# An antibody Fv against a glyoxalase-like protein, change by change

An aspartate sits on a loop of the target, a glyoxalase-like domain-containing protein from Actinomycetes, where tyrosines and an arginine from the starting antibody converge on it. The structures and the effect of each change are inferred by computation, and none is measured.

Target sequence: MGVEVQVTFDCADPGALVEFWAYAVGGTVQPPPDGFASWAEALTAWGVPISEHNSRSAVIDPGGVTPRLFFQRVPEPKTAKNRVHLDLRAAPGLTGASRTGSAWAT

Starting Fv: VH: EVQLVQSGAEVKKPGSSVKVSCKASGYTFTDHYIHWVRQAPGQGLEWIGYIEPASGFTKYAQKFQGRVTLTSDKSTSTAYMELSSLRSEDTAVYYCARRKRGRLGFAVWGQGTTVTVSS VL: DIQMTQSPSSLSASVGDRVTITCRASEHVIVLVSWYQQKPGKVPKLLIYNNDKLQEGVPSRFSGSGSGTDFTLTISSLQPEDVATYYCQHFYDEAWTFGQGTRLEIK

Predicted starting complex, target first:
């Protein structure tokens, strides 16, 4: 029996990094909950200050191949290389040359 | 119409500082990002950094860390770039550009501000 | 760090030619590339984002692709108004970096 894994990235700009990783893994940026047309609308309705609207983001894979990737803003700058990195491989039956390779979390 | 309008040309002496303004209109200033890019005469584009006006968060290219300061004023929808300790190689056109939230490219550019650093 | 080397640095082609400009990554990593056009005396204009997405209002003769370490901008049929300098830009490690540019002229 395995345990589900979520990968969390500490970063400076969740909104930029989430676009990169959605492309990289063939996933999607997590959409707002039903009833909202955008994250800005949902966050405003929940009383989240505009200054925090880019504090978190996520990539999901509806096909269930890639675990959820979660991005949270931290104030600390990156001062060293990561000791863990994600190696991406094309899935069987996909043409994934542009998605084959290593990508580093920031 | 989305527009970025920059302050006028500057002539500066080595060792001084310059502060360029970029006034945004036609959109909600706190929804998006302002990047700064420069271009020396006859040279290519060089990324300087960006600010997120909503939070005040900034990130700088390593080359400019310690010399550049990006700020913004939400009440006037204006972003600012200050570059200190100017040298002759800082002579360039300085652009502001808007990155739309959720995108990685820069689709809207200011007209540019020429900064000349000379004795 | 990832270096992006743009080639060629300049080229001349005839109206109607297929033109290809390449931006090459120094390492086998995934990057997202944007392409910009800058005409003499004008500000840069975004053509392509996310490797292959056409920016709104850009003619369909422009296209982008990426493969391994090579990322390309293609103009399927060169027009006189395409005389410009073209820049690639990559996003990696939360930083944006421009290529050195390619000057395109008409023969």
């Amino acid at each position: 029996m395995g345990v589900e894994v979520q990968v969390t990235f500490d970063c400076a700009d969740p909104g930029a990094l989430v676009e990169f990783w959605a492309y990289a893994v063939g996933g999607t940026v997590q959409p707002p909950p039903d009833g909202f047309a955008s994250w800005a609308e949902a966050l405003t309705a929940w009383g989240v200050p505009i200054s925090e609207h880019n504090s978190r983001s996520a990539v999901i894979d509806p096909g269930g191949v890639t675990p959820r990737l979660f991005f949270q803003r931290v104030p600390e700058p990156k001062t060293a290389k990561n000791r863990v990195h994600l190696d991406l491989r094309a899935a069987p039956g996909l043409t994934g040359a542009s998605r084959t390779g290593s990508a580093w979390a920031t | 119409e989305v527009q970025l309008v920059q302050s006028g040309a500057e002539v500066k002496k080595p060792g001084s500082s310059v502060k360029v303004s970029c006034k945004a209109s036609g959109y909600t200033f706190t929804d998006h990002y302002i990047h700064w890019v420069r271009q020396a005469p006859g040279q290519g584009l060089e990324w300087i950094g960006y600010i997120e006006p909503a939070s005040g968060f900034t990130k700088y290219a390593q080359k400019f860390q310690g010399r550049v300061t990006l700020t913004s004023d939400k009440s006037t929808s204006t972003a600012y770039m200050e570059l200190s300790s100017l040298r002759s190689e800082d002579t360039a056109v300085y652009y502001c550009a808007r990155r739309k939230r959720g995108r990685l490219g820069f689709a809207v550019w200011g007209q540019g501000t020429t900064v000349t650093v000379s004795s | 760090d990832i270096q992006m080397t743009q080639s060629p640095s300049s080229l001349s082609a005839s109206v109607g030619d297929r033109v290809t400009i390449t931006c090459r990554a120094s390492e086998h990593v995934i990057v997202l590339v944007s392409w910009y056009q800058q005409k003499p005396g004008k500000v840069p204009k975004l053509l392509i984002y996310n490797n292959d997405k056409l920016q709104e209002g850009v003619p369909s003769r422009f296209s982008g692709s990426g493969s391994g370490t090579d990322f390309t901008l293609t103009i399927s049929s060169l027009q006189p108004e395409d005389v410009a300098t073209y820049y690639c830009q990559h996003f990696y490690d939360e930083a944006w970096t421009f290529g050195q540019g390619t000057r395109l002229e008409i023969k």

Binder residues are marked HC (heavy chain) or LC (light chain) and numbered sequentially along each chain, not by an antibody scheme. The aspartate is target D13. Beside it runs a helix bearing target A16, L17, F20 and Y23, largely covered by the LC, while the HC reaches target N54 and R73. Each variant is made from the incumbent, the best design so far.

## 1. HC 104, LC 29 and LC 91

When it comes to HC L to Q at position 104, LC V to L at position 29 and LC F to L at position 91, predicted binding gets worse. In the incumbent, HC L104 rests on target A16 and E19, LC V29 on target S102, and LC F91 on target A16, L17 and F20. The variant cannot be placed reliably, so poorer coverage of the helix is only a guess. The starting design stays.

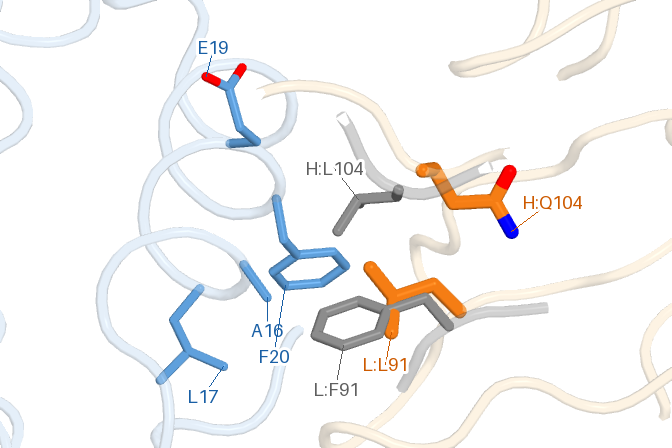
LC F to L at position 91 and HC L to Q at position 104, with old side chains gray, new ones orange, and target A16, L17, E19 and F20 blue. These views use one predicted model apiece and draw its polar contacts as dashes; the text follows the consensus of the predictions, so the two can differ.

## 2. HC 52

The variant with HC E to D at position 52 is predicted to perform worse than the incumbent. HC E52 hydrogen-bonds to target N54 and forms a salt bridge with target R73. Aspartate keeps the charge but is one carbon shorter, so reach may matter, although there is no dependable structure to confirm it. The change is dropped.

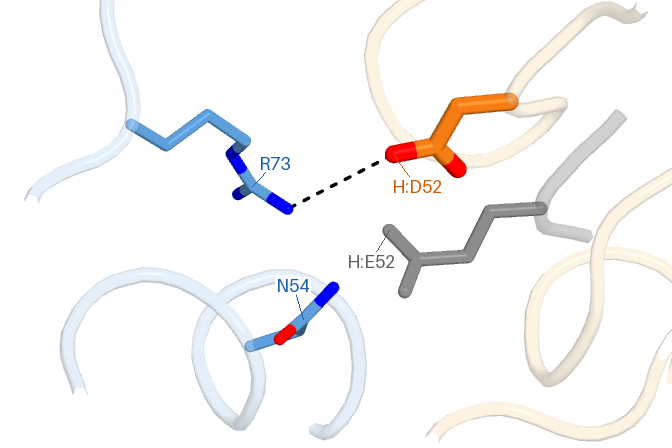
HC E to D at position 52, with target N54 and R73.

## 3. HC 52, HC 54 and LC 94

The variant combining HC E to D at position 52, HC A to M at position 54 and LC E to Q at position 94 is expected to bind worse. In the incumbent, HC A54 touches target I50, and LC E94 hydrogen-bonds to target T106 and the backbone of target A12 and D13. The new contacts are uncertain. Since HC D52 is unfavorable alone, we learn little about its companions, and none is kept.

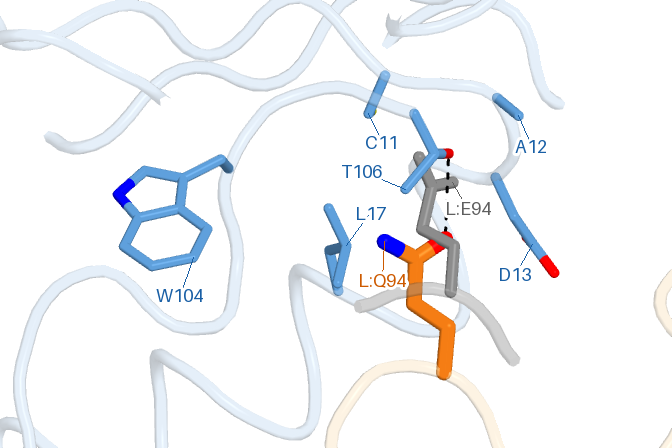
LC E to Q at position 94, with target C11, A12, D13, L17 and T106.

## 4. HC 50, LC 29 and LC 91

The way I see it, HC Y to F at position 50, LC V to Q at position 29 and LC F to Y at position 91 together are a predicted gain for binding. Lacking the hydroxyl, HC F50 loses the hydrogen bond to target D13 but still lies against it. LC Y91 stays on target A16 and F20 and adds a hydrogen bond to the target L17 backbone. LC Q29 only grazes target S102, and LC I30 loses its backbone bond to that residue. No single change can take the credit, and all three enter the new incumbent.

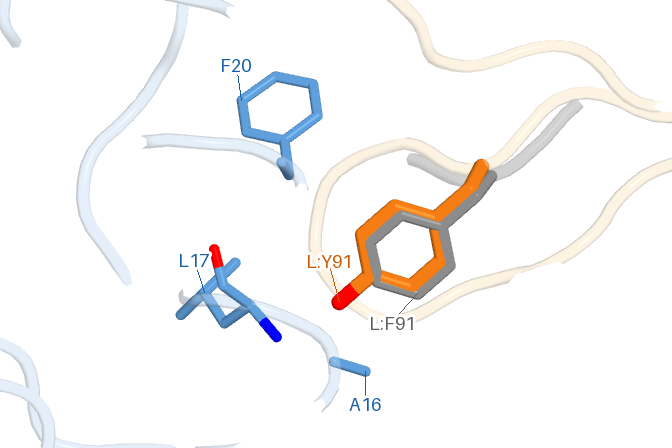
LC F to Y at position 91, with target A16, L17 and F20.

## 5. HC 57 and HC 59

I'd call HC F to D at position 57 with HC K to F at position 59 neutral for predicted binding. HC F57 lies across target R73, V74 and P75, whereas aspartate keeps only R73 and forms a salt bridge with it. HC F59 sits more firmly on target A12 than the lysine does. These gains may offset the lost packing, and the incumbent stands.

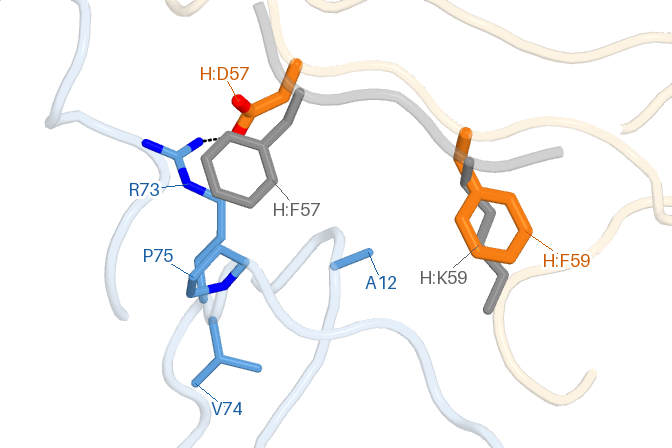
HC F to D at position 57 and K to F at position 59, with target A12, R73, V74 and P75.

## 6. HC 104, LC 51 and LC 94

Now, with HC L to E at position 104, LC N to H at position 51 and LC E to N at position 94, predicted binding gets far worse. No trustworthy arrangement emerges, but the old contacts suggest hazards. HC E104 would put a negative charge beside target E19, LC H51 might disturb the hydrogen bond to target Y23, and the shorter LC N94 might miss the backbone of target A12 and D13. All are discarded.

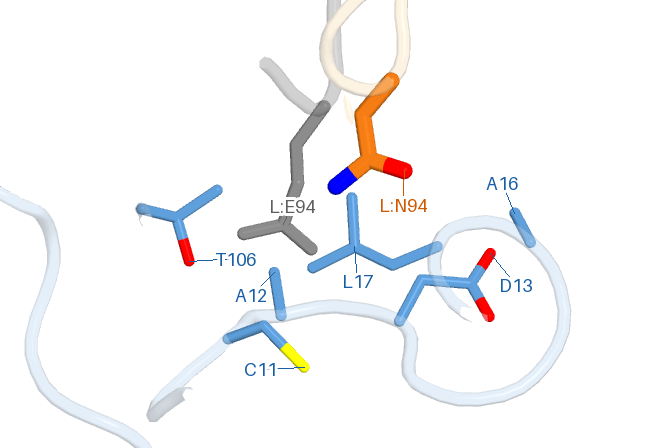
LC E to N at position 94, with target C11, A12 and D13.

## 7. HC 33, HC 52 and HC 101

Against the target, the variant with HC Y to S at position 33, E to L at position 52 and R to T at position 101 is predicted to perform far worse than the incumbent. HC Y33 hydrogen-bonds to target D13 and N54, while HC R101 only skims the latter. Leucine cannot reproduce the salt bridge from HC E52 to target R73, a plausible cost, but the variant's placement is too uncertain to assign blame. Nothing carries forward.

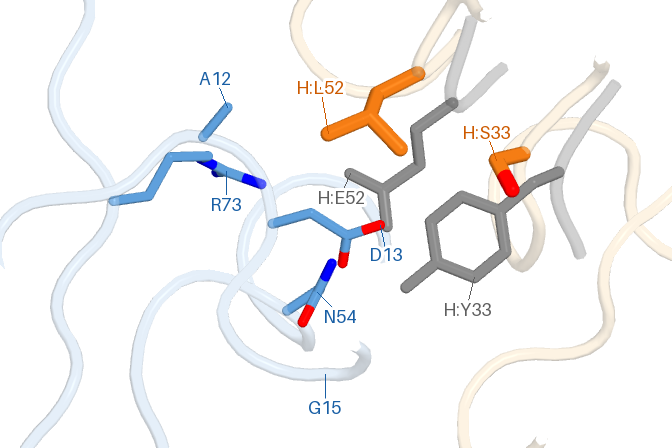
HC E to L at position 52 and Y to S at position 33, with target D13, N54 and R73.

## 8. HC 102 and LC 93

The variant with HC G to L at position 102 and LC D to H at position 93 is modelled as binding worse. LC H93 trades the salt bridge with target K78 for contact with target W104. HC L102 makes only glancing contacts around target E19, despite its bulk. Elsewhere, LC N50 gains a hydrogen bond to target E19 and LC I30 leaves target Y23. The lost charge pair is a reasonable suspect, and the incumbent remains.

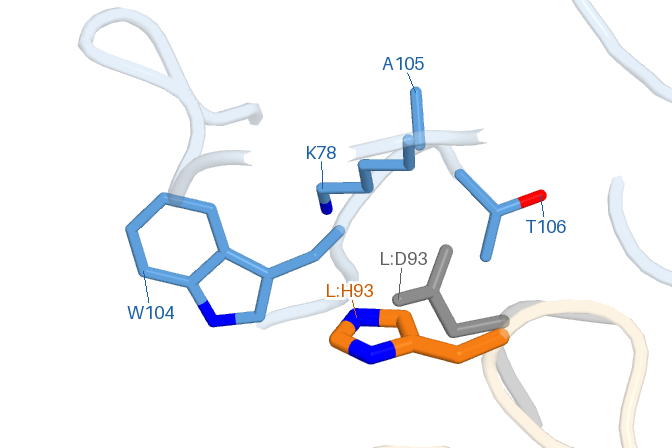
LC D to H at position 93, with target K78 and W104.

## 9. LC 29

As I see it, LC Q to E at position 29 is a non-event for predicted binding. Glutamine brushes target S102, and glutamate brushes target S102 and A103, while LC I30 loses contact with target T100. The added charge seems to find no partner, and glutamine stays.

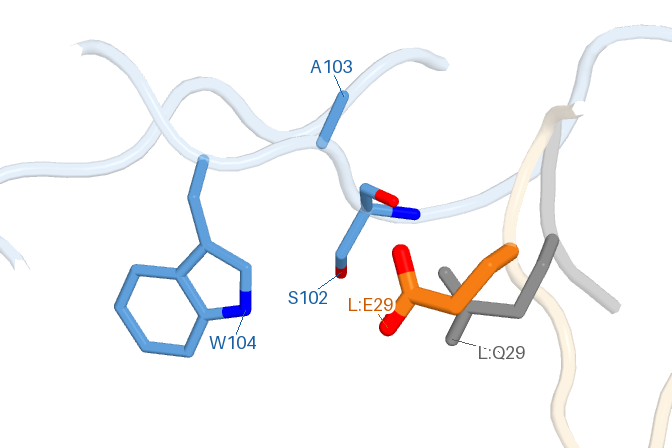
LC Q to E at position 29, with target S102, A103 and W104.

## 10. HC 57 and LC 32

I'd call HC F to Q at position 57 with LC L to I at position 32 a predicted winner for binding. HC Q57 keeps target R73 and packs against target A12 in place of V74 and P75. HC K59 also settles onto target A12, and LC I32 retains target F20 and Y23. A closer fit around the aspartate's loop may help, though the isoleucine's shape could contribute too. Both changes join the incumbent.

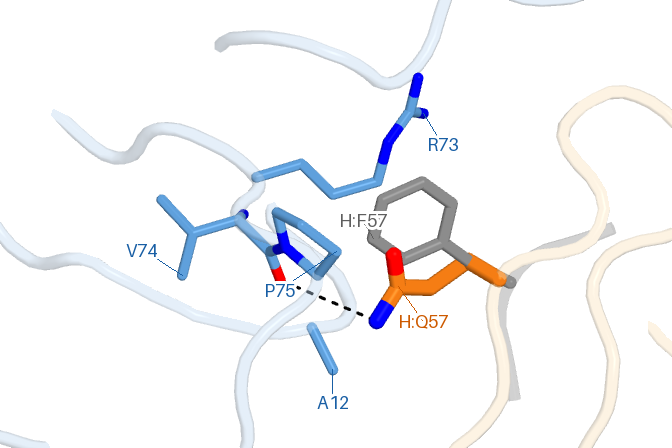
HC F to Q at position 57, with target A12, R73, V74 and P75.

## 11. HC 52, HC 57 and LC 92

When it comes to HC E to N at position 52, HC Q to Y at position 57 and LC Y to G at position 92, computed binding gets far worse. The changes remove the charge facing target R73, add bulk near target A12, and delete a ring resting on target F20. Any of these could hurt, and the new geometry is unresolved. The incumbent holds.

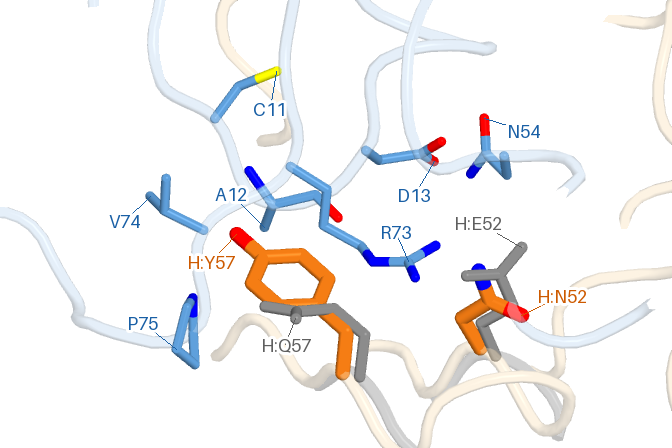
HC Q to Y at position 57 and E to N at position 52, laid onto the earlier design's pose, with target A12, D13, N54 and R73.

## 12. HC 33, HC 101 and LC 30

The variant with HC Y to L at position 33, HC R to Y at position 101 and LC I to V at position 30 is predicted to perform on par with the incumbent. HC L33 still touches target D13 but loses the hydrogen bonds to it and target N54, and HC E52 also lets go of N54. HC Y101 grazes target W39, and LC V30 keeps target F20, Y23 and A24. New packing, including HC T28 on target I50 and HC S55 on target P75, may compensate for the losses. The changes are not adopted.

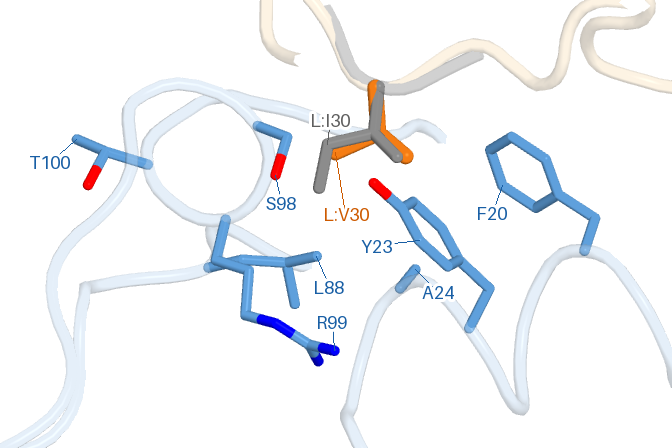
LC I to V at position 30, with target F20, Y23 and A24.

## 13. LC 31

The variant with LC V to P at position 31 is expected to bind worse. Neither side chain makes much contact, but neighboring LC I30 loses its hold on target F20, Y23 and A24. Proline restricts the backbone and probably reshapes the loop, showing how a peripheral residue can matter through its neighbor. Valine stays.

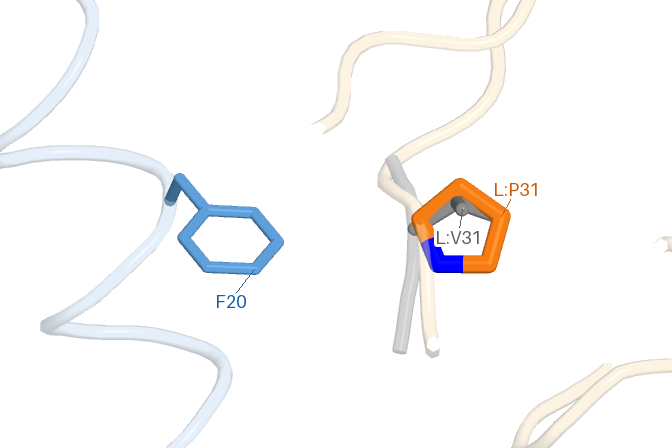
LC V to P at position 31, with target F20.

## 14. LC 91

The way I see it, LC Y to F at position 91 leaves predicted binding about where it is. The ring still covers target A16, L17 and F20, and only the hydrogen bond to the L17 backbone disappears. That bond appears dispensable here, which cautions against crediting it for variant 4. The incumbent keeps tyrosine.

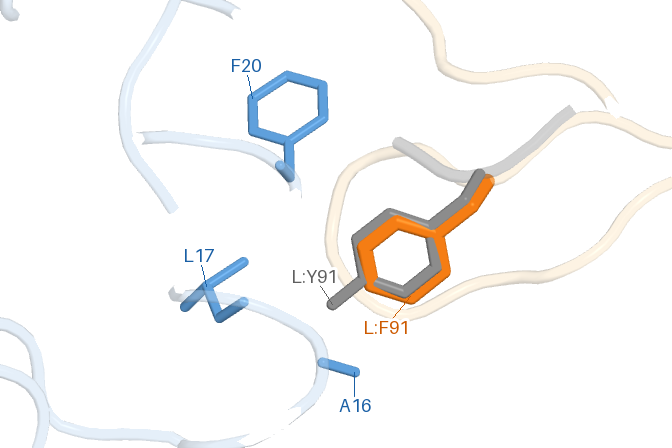
LC Y to F at position 91, with target A16, L17 and F20.

## 15. HC 33

I'd call HC Y to N at position 33 a winner for predicted binding, by a large margin. Asparagine keeps the hydrogen bond to target D13 while giving up the ring's packing and the bond to target N54. HC R99 exchanges its salt bridge with target D13 for a hydrogen bond to the target G15 backbone and contact with target A16.

A compact polar side chain may let the surrounding loops seat better. Still, HC E52 now lies near the like-charged target D13, and LC I30 slips off target Y23, so the contacts do not fully explain the size of the gain. This variant becomes the incumbent.

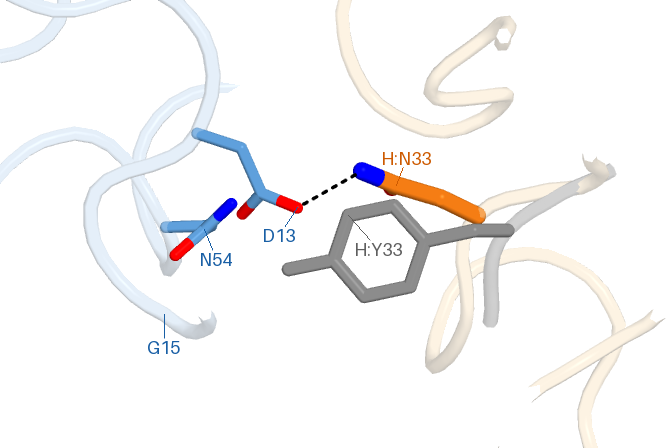
HC Y to N at position 33, with target D13, G15 and N54.

## 16. HC 55

Now, with HC S to T at position 55, predicted binding gets worse. Both side chains touch target S51, but HC E52 loses its packing against target N54, HC Q57 leaves target A12, and LC Y92 loses a hydrogen bond to target W104. The extra methyl group may nudge the whole Fv. Serine is retained.

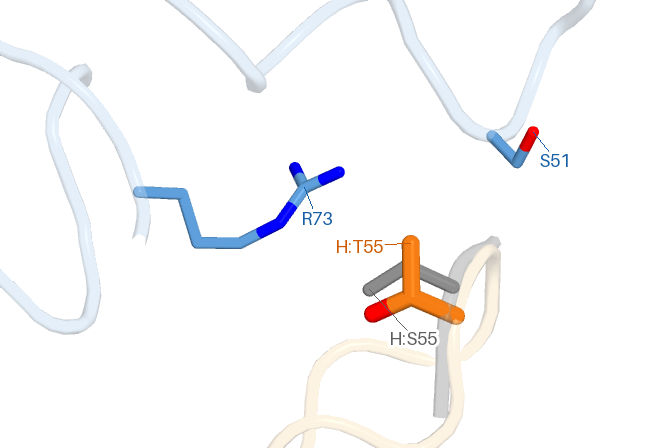
HC S to T at position 55, with target S51 and R73.

## The resulting design

The best design is variant 15, predicted to bind far better than the start. It carries HC N33, F50 and Q57 with LC Q29, I32 and Y91.

Final Fv: VH: EVQLVQSGAEVKKPGSSVKVSCKASGYTFTDHNIHWVRQAPGQGLEWIGFIEPASGQTKYAQKFQGRVTLTSDKSTSTAYMELSSLRSEDTAVYYCARRKRGRLGFAVWGQGTTVTVSS VL: DIQMTQSPSSLSASVGDRVTITCRASEHQIVIVSWYQQKPGKVPKLLIYNNDKLQEGVPSRFSGSGSGTDFTLTISSLQPEDVATYYCQHYYDEAWTFGQGTRLEIK

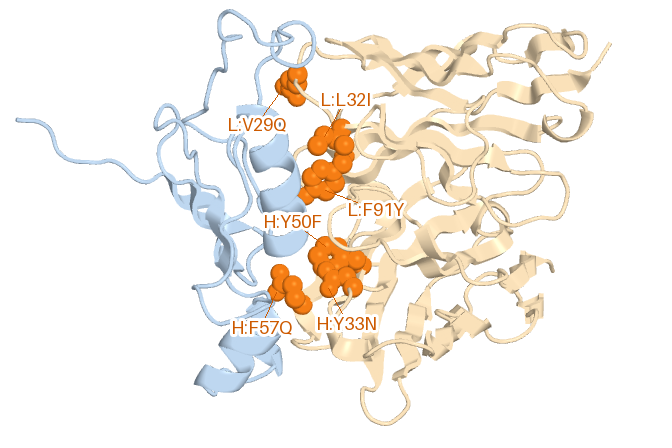
The final complex, with the target pale blue, the binder pale orange, and side chains that differ from the start as orange spheres.

## What this target wants from a binder

Around target D13, the predictions favor asparagine at HC 33, a compact hydrogen-bonding residue and the only improvement isolated by a single change. They also favor keeping glutamate at HC 52 to reach target R73, since every variant replacing it fares worse. LC E94 against the loop backbone and LC D93 opposite target K78 look worth preserving, though that evidence comes from combined changes. HC 57 accepts a polar side chain, with glutamine favored alongside LC I32.

Along the helix bearing target F20 and Y23, the predictions favor hydrophobic cover: aliphatic side chains at LC 30, LC 32 and HC 104, and aromatic rings at LC 91 and LC 92. Either phenylalanine or tyrosine serves at LC 91.

They argue against shortening or neutralizing the contacting acidic residues, stripping that hydrophobic cover, or placing proline at LC 31 or threonine at HC 55, where a small local change comes with lost contacts elsewhere.